The binder covered a largely nonpolar surface of the target, a PRC-barrel domain-containing protein from Clostridium. This surface took in the N-terminal segment, a short helix and the edges of nearby strands.

Target sequence: MGKVNLSYLRELEVIELNSGVRLGKVEDLIIDTEMHKVVSILVSKPKGLFKINDCLEVPWNKIKRIGSDVIIIDGVEYIEKAIT

Starting binder sequence: MSEEESEEELEEELERGLAEKAEEFLNEVKEIYERKGDSEEAADEATRALQRFGDELEELLREYGRKKS

Predicted starting complex, target first:
């Protein structure tokens, strides 16, 4: 698997659909070059000053909607990971 | 493509293609919302554009796999 840094995507903020909780901003895209799949997005948490590479991984298939500057994901389980 | 073309050249080509598709996708989403405002039609169309973007990335990945092999 590899990470692809697509600077255009980093302007997108990730929001959980059911709660409206802001999970962070898109950091990278994860792809699998052997399976030829887009796997997930990496979301940088805004509060991890002392954490290195502390990103939330959201599977590609959890993305439900996109706005001009936001991505909406469906997954209340990711709220717990984002607030810790 | 020749079999002596380096993996570095193929990787660079892939990364450029992925970046081009991402730029096209974001521009398409912006255009949709400029035309239709913040509407359900805009969200549906933009979501279809997102799905197409994913498919296009996967097509580039398959193309890369064929050139590498």
């Amino acid at each position: 698997m590899g990470k692809v840094n697509l600077s255009y995507l980093r302007e997108l903020e990730v929001i959980e659909l059911n709660s409206g909780v802001r999970l962070g901003k898109v950091e990278d895209l994860i792809i699998d070059t052997e399976m030829h799949k887009v796997v997930s997005i990496l979301v940088s948490k805004p509060k991890g000053l002392f954490k290195i590479n502390d990103c939330l991984e959201v599977p590609w298939n959890k993305i439900k909607r996109i706005g001009s500057d936001v991505i909406i994901i469906d997954g209340v389980e990711y709220i717990e990971k984002a607030i810790t | 493509m020749s079999e002596e073309e380096s993996e570095e050249e193929l990787e660079e080509e892939l990364e450029r293609g992925l970046a081009e598709k991402a730029e096209e996708f974001l521009n398409e989403v912006k255009e949709i919302y400029e035309r239709k405002g913040d509407s359900e039609e805009a969200a549906d169309e933009a979501t279809r554009a997102l799905q197409r973007f994913g498919d296009e990335l996967e097509e580039l990945l398959r193309e890369y796999g064929r050139k590498k092999s």

The binder was a 69-residue minibinder with two helices. Helix 1 lay against target V4, L6, Y8, L9 and L12 and also reached I66 and G67. Helix 2 ran from target I63 and W60, past V38, to the strand and loop residues between I31 and K37. The structures and all effects on binding came from a computer model's assessment of the interface, and none was measured. Each step applied its mutations together to the best design so far and was compared with that design.

## Step 1: positions 61 and 64

L61P with Y64H was computed to be strongly unfavorable. In helix 2, L61 had rested against target I31, H36 and K37, and Y64 against target T33. The variant could not be placed reliably on the target. Proline lacks the amide hydrogen that a helix needs, so it may have distorted this end of the binder. The starting design was kept.

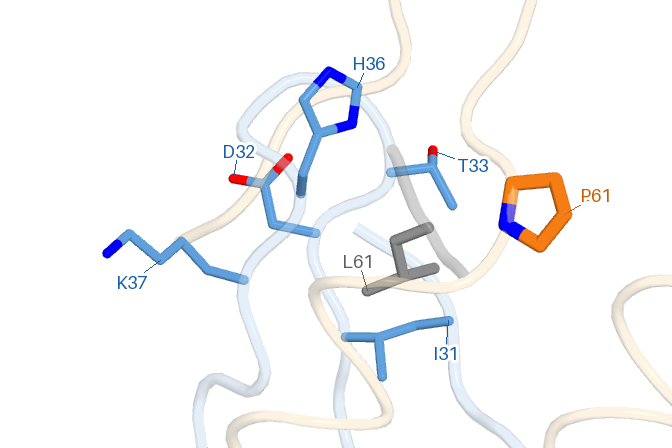
Binder L61P, overlaid on the earlier pose, near target I31, T33, H36 and K37, with the old side chain gray, the new one orange and target residues blue. In every panel, a dashed line is a polar contact in that particular model; the description keeps to bonds found in a majority of the models.

## Step 2: positions 19 and 46

The pair A19I and A46M was also computed to be highly unfavorable. A19 in helix 1 had only grazed target L6 and Y8, as A46 in helix 2 had grazed I66. No dependable binding arrangement emerged. Light contact need not mean spare room, and either larger side chain may have crowded the interface.

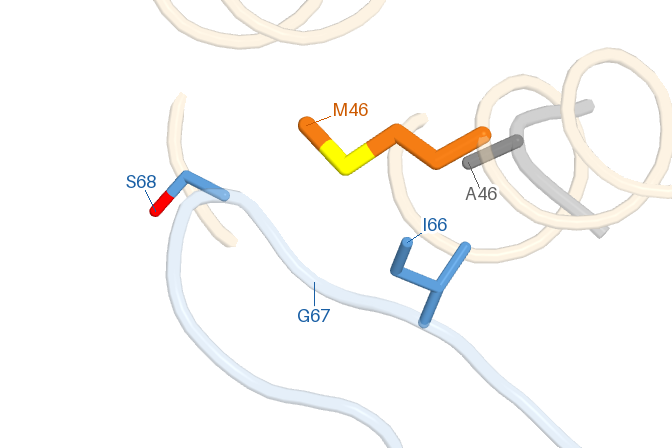
Binder A46M beside target I66, G67 and S68.

## Step 3: positions 23 and 33

For E23M and Y33H, both in helix 1, the computed effect was unfavorable. E23 had lain against target Y8 and hydrogen-bonded to it, whereas methionine made no lasting contact. Binder Y33 had covered target G67 and hydrogen-bonded to the I66 backbone, but the shorter histidine merely brushed S68. These losses plausibly explained the decline.

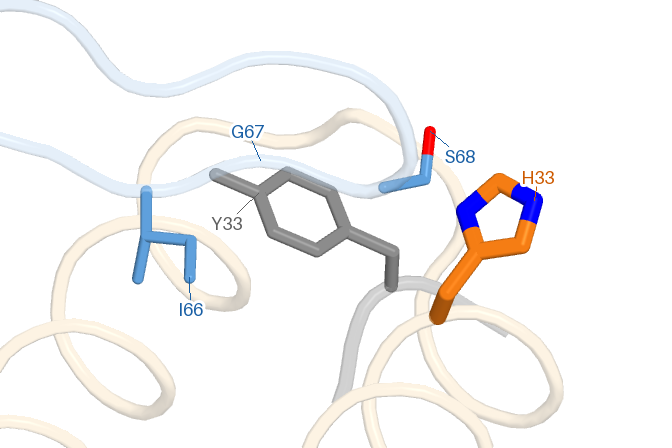
Binder Y33H near target I66, G67 and S68.

## Step 4: positions 33 and 57

Combining Y33T with L57F was computed to be very unfavorable, and the model could not settle on a complex. Threonine was probably too short to replace the tyrosine's contacts with target I66 and G67. In helix 2, a rigid phenyl ring may also have fitted poorly where L57 had met target V38.

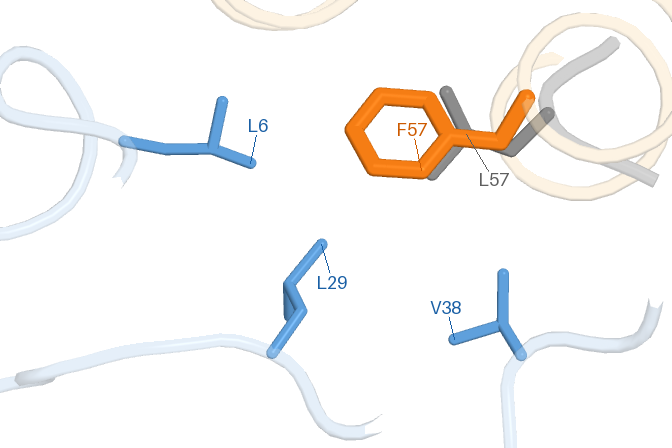
Binder L57F among target L6, L29 and V38.

## Step 5: positions 33 and 57

Y33Q and L57M together were computed to be unfavorable. The glutamine formed hydrogen bonds with target S68, including its backbone, in place of the tyrosine's contacts with I66 and G67. The methionine retained target V38 and added L29 and W60, while binder V29 reached target G67. These gains did not account for the result, though losing the aromatic ring may have outweighed them.

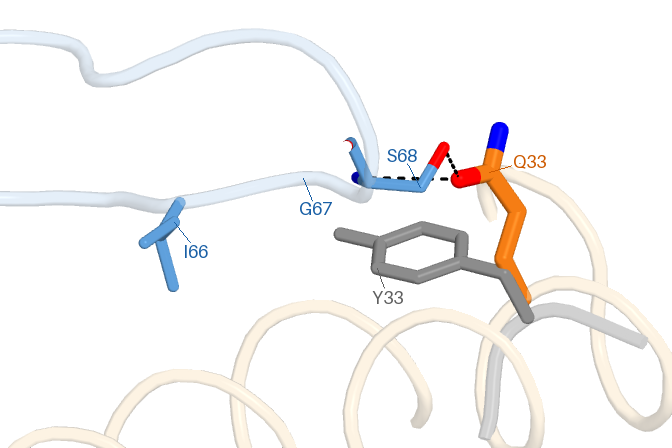
Binder Y33Q alongside target I66, G67 and S68.

## Step 6: positions 22, 54 and 58

The mutations A22L, G54W and E58Q were computed to be markedly unfavorable, leaving no credible placement. Binder A22 had touched target L6, G54 had skimmed V38 and W60, and E58 had lain along K37 while hydrogen-bonding to the V38 backbone. Tryptophan in a glycine's space was a likely source of clashes, and glutamine removed a negative charge beside the target lysine.

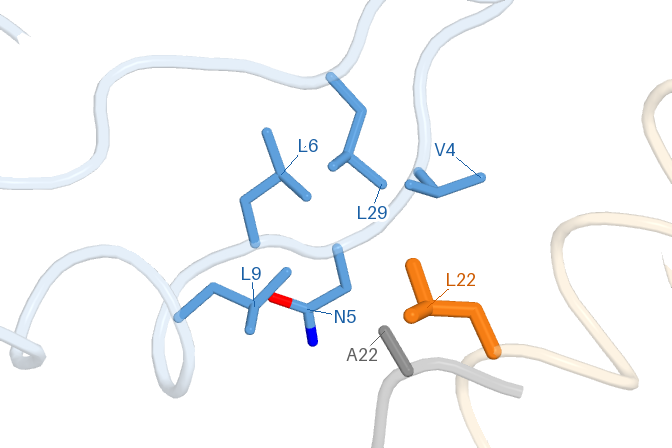
Binder A22L near target V4, N5, L6, L9 and L29.

## Step 7: positions 25, 40 and 57

With F25V, E40Q and L57F, the computed change was again strongly unfavorable, and the binder's position became uncertain. F25 in helix 1 had contacted target I66, and valine offered less surface and a weaker tendency to form a helix. Binder E40 had been at the fringe of target R65. L57F, beside target V38, recurred from step 4 but was not isolated either time.

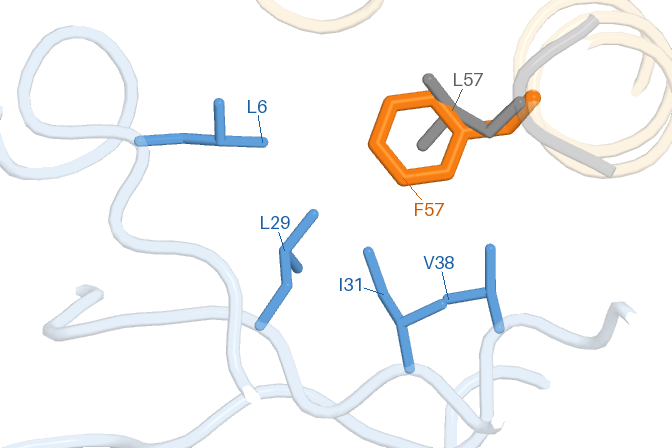
Binder L57F with target L6, L29, I31 and V38.

## Step 8: positions 25, 58 and 61

F25Y, E58A and L61F were computed to be highly unfavorable as a set, with no reliable complex. The first added a hydroxyl to a ring that had met nonpolar target I66. The second removed the glutamate beside target K37 and V38, and the third put a ring where leucine had fitted among I31, H36 and K37. Any of these could have been responsible.

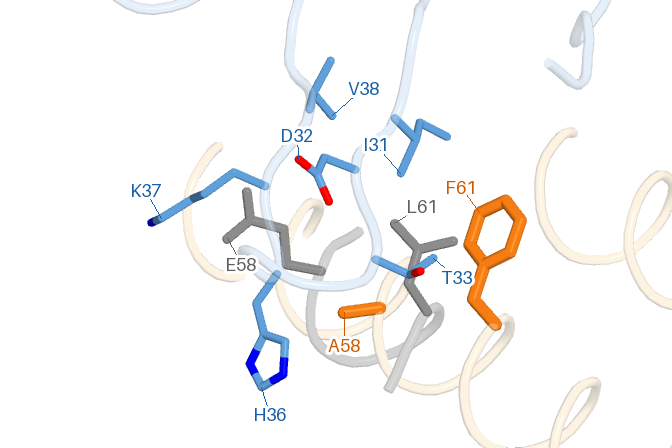
Binder L61F and E58A near target I31, T33, H36, K37 and V38.

## Step 9: positions 18 and 61

Introducing L18R and L61F was computed to be very unfavorable, and the binding geometry was left unresolved. In helix 1, arginine brought a charge to what had been a nonpolar contact with target V4. Phenylalanine may again have matched the site beside target I31, H36 and K37 less well than leucine. The starting sequence remained the best design so far.

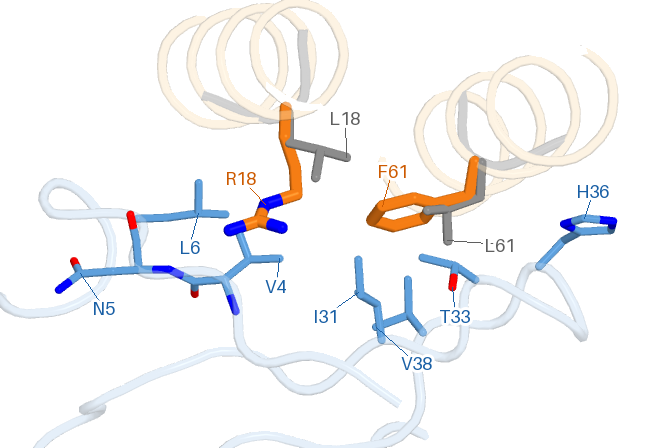
Binder L61F and L18R, overlaid on the earlier pose, near target V4, L6, I31 and H36.

## Step 10: positions 26 and 51

L26D with Q51F was computed to be favorable, and both were carried forward. Binder L26 had lain against target Y8, L9 and L12, whereas aspartate hydrogen-bonded to the Y8 backbone. Its carboxylate probably suited the exposed amides at the start of the target's short helix. In helix 2, Q51 had made no consistent contact, but phenylalanine met nonpolar target I63.

The binder also shifted. Its F25 moved from target I66 to Y8 and L9, its V29 reached Y8, and its E23 lost Y8. The gain could not be assigned to either mutation alone.

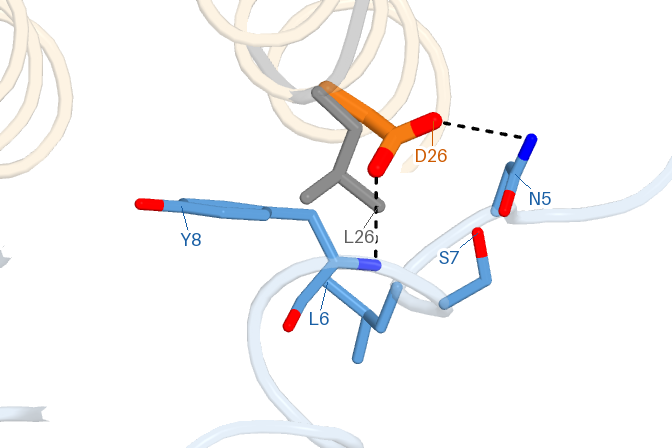
Binder L26D, with both binders superimposed, near target N5, L6, S7 and Y8.

## Step 11: positions 19, 47 and 61

The computed effect of A19E, T47D and L61H was strongly unfavorable, and no trustworthy arrangement was found. Binder A19 had no regular partner, but T47 in helix 2 had hydrogen-bonded to the target I66 backbone. Aspartate could not donate a hydrogen bond as the threonine hydroxyl could. Histidine also added polarity where L61 had contacted target I31, T33, H36 and K37.

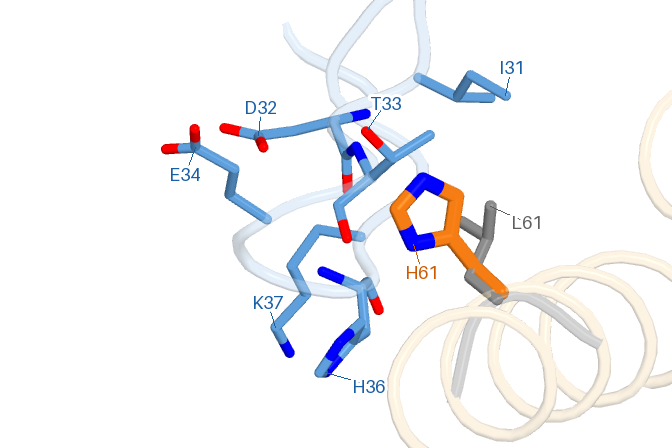
Binder L61H, overlaid on the earlier pose, among target I31, T33, H36 and K37.

## Step 12: positions 22, 47 and 62

A22Y, T47Y and R62Q were together computed to be markedly unfavorable. Y22 reached target L9, where alanine had only brushed V4 and N5, and Q62 kept the arginine's contact with H36. Y47 met target K64 but gave up the hydrogen bond to the I66 backbone.

Elsewhere, binder L50 gained target I63 and F51 gained W60. However, binder F25 returned from target Y8 and L9 to I66, and Y33 lost its bond to the S68 backbone. The bulky Y47 may have disturbed the arrangement reached in step 10.

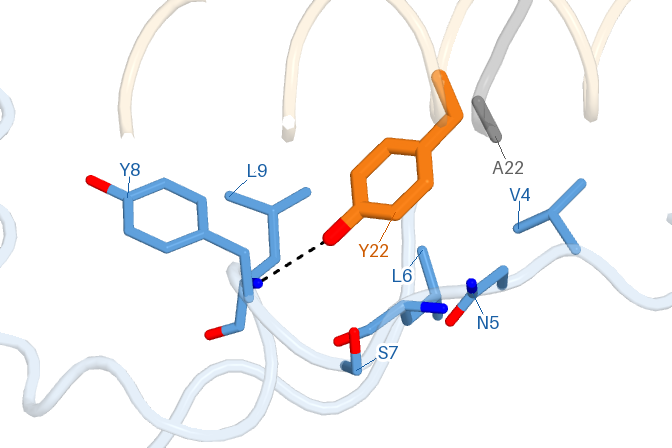
Binder A22Y beside target V4 through L9.

## Step 13: positions 26, 54 and 61

The combination of D26I, G54E and L61Q was computed to be very unfavorable and yielded no dependable complex. An isoleucine side chain could not keep the hydrogen bond to the target Y8 backbone. Glutamate placed bulk and charge close to target V38 and W60, and glutamine made the contact around I31 polar. Each was a plausible liability.

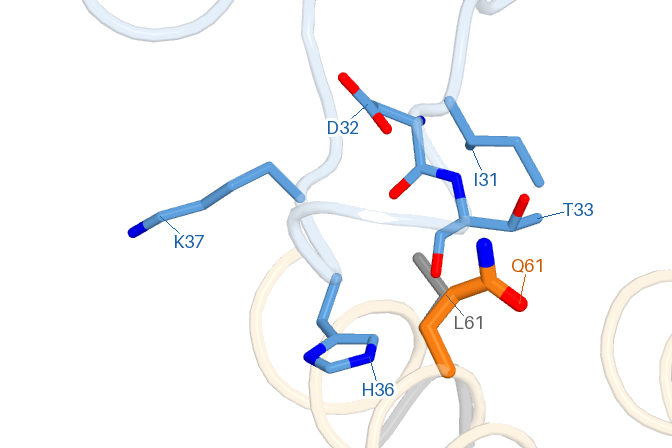
Binder L61Q, overlaid on the earlier pose, near target I31, T33, H36 and K37.

## Step 14: positions 46, 50 and 57

In helix 2, A46L, L50F and L57E were computed to be highly unfavorable, with the binder's placement left in doubt. A46 had sat against target I66, and L50 among L9, W60 and I66, so enlarging both may have overfilled this region. Glutamate also set a charge against nonpolar target V38.

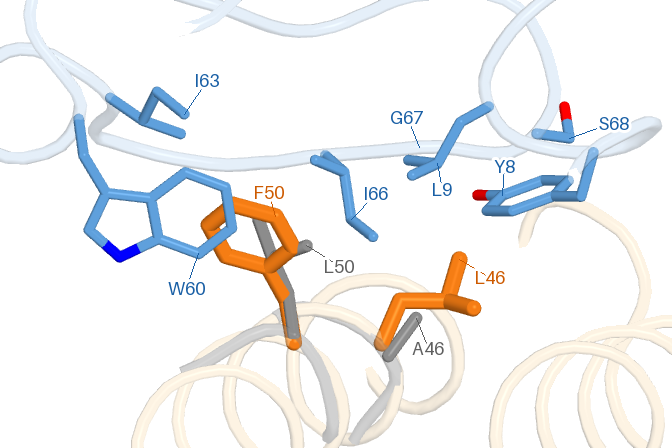
Binder L50F and A46L, overlaid on the earlier pose, near target L9, W60, I63 and I66.

## Step 15: positions 38, 43 and 50

For D38S, A43I and L50T, the computed outcome was strongly unfavorable. D38, in the loop between the binder's helices, had hydrogen-bonded to target S68, which serine hardly reached. Threonine at position 50 retained target W60 and I66 but lost L9. Isoleucine made firmer contact with target R65 than A43 had, apparently without offsetting those losses.

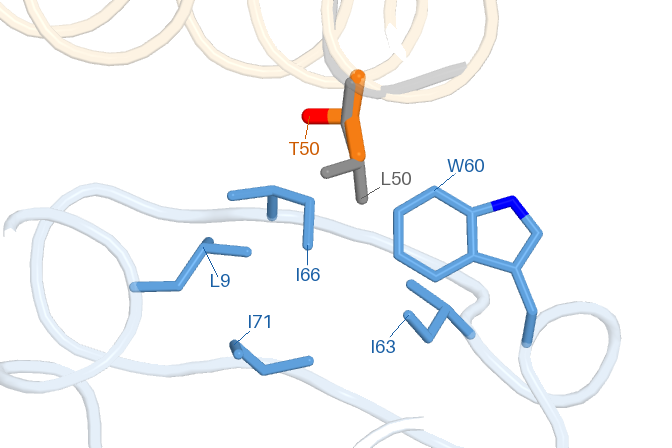
Binder L50T among target L9, W60, I63, I66 and I71.

## Step 16: positions 33, 34 and 38

Y33F, E34R and D38E were computed to be favorable and were added to the step 10 design. Phenylalanine stayed against target G67 and S68 without the tyrosine's bond to the S68 backbone, suggesting that the hydroxyl was dispensable here. Binder E38 preserved the aspartate's hydrogen bond to S68. Position 34 in helix 1 had no stable target contact before or after. The contacts therefore offered no clear reason for the gain.

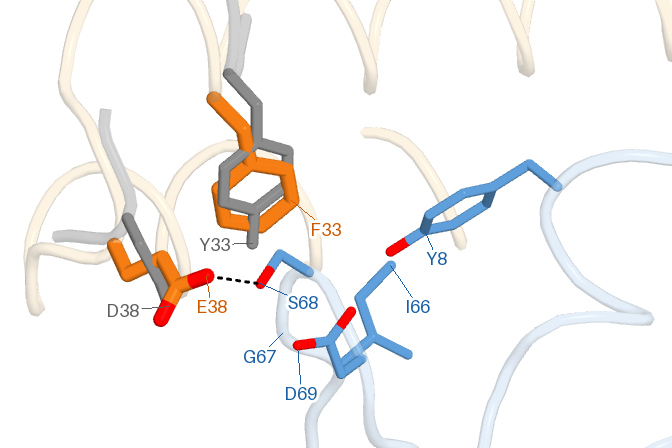
Binder Y33F and D38E near target Y8, I66, G67, S68 and D69.

## Step 17: positions 5, 19 and 22

The set E5L, A19Q and A22Y was computed to be favorable and was retained. Binder position 5, in a loop, stayed clear of the target. Unlike alanine, Q19 lay against target V4 and N5 and hydrogen-bonded to the N5 backbone. Where A22 had made only glancing contact, Y22 covered target N5, L6 and L9 and bonded to the backbone of S7, Y8 and L9. Binder L57 gained target M1, while D26 lost Y8.

The tyrosine hydroxyl appeared to take over from D26 at the start of the target helix. A22Y had lacked these bonds in step 12, so its value probably depended on the accompanying residues.

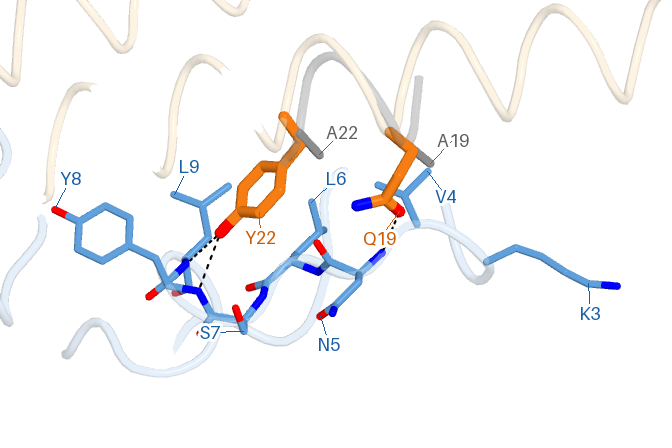
Binder A22Y and A19Q along target K3 through L9.

## The resulting design

The best design overall carried E5L, A19Q, A22Y, L26D, Y33F, E34R, D38E and Q51F. Relative to the start, its binding was computed to be far more favorable, and its interface was predicted with confidence.

Final binder sequence: MSEELSEEELEEELERGLQEKYEEFDNEVKEIFRRKGESEEAADEATRALFRFGDELEELLREYGRKKS

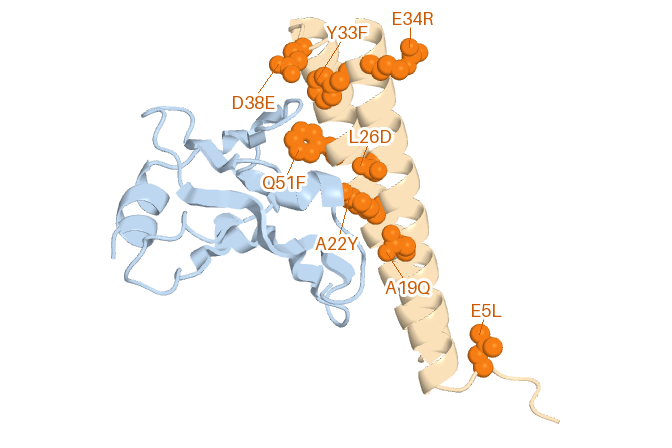
The final complex, with the target pale blue, the binder pale orange and side chains that differ from the start as orange spheres.

## What the predictions favored on this target

The predictions favored a nonpolar center flanked by hydrogen bonds to exposed target backbone. No mutation was tested alone, so preferences at individual positions remained inferences.

In binder helix 1, the favored residues were L18 against target M1 and V4, a polar Q19 at the N5 backbone, and Y22 supplying both a ring and a hydroxyl at the start of the target helix. Binder F25 and V29 covered target Y8. An aromatic ring at position 33 and an acid at position 38 suited the target loop at G67 and S68.

In helix 2, binder T47 and E58 bonded to the backbone of target I66 and V38, respectively, and D44 formed a salt bridge with R65. Leucines at binder positions 50, 57 and 61 covered target W60 and I66, V38, and the site around I31. Binder F51 and F53 added rings against target I63 and L29.

The predictions argued against enlarging binder A46 or G54, replacing T47, or putting a nonaromatic residue or histidine at position 33. Every variant that exchanged L50, L57 or L61 was also computed to be unfavorable, whether the replacement was a ring, a polar or charged residue, methionine or proline.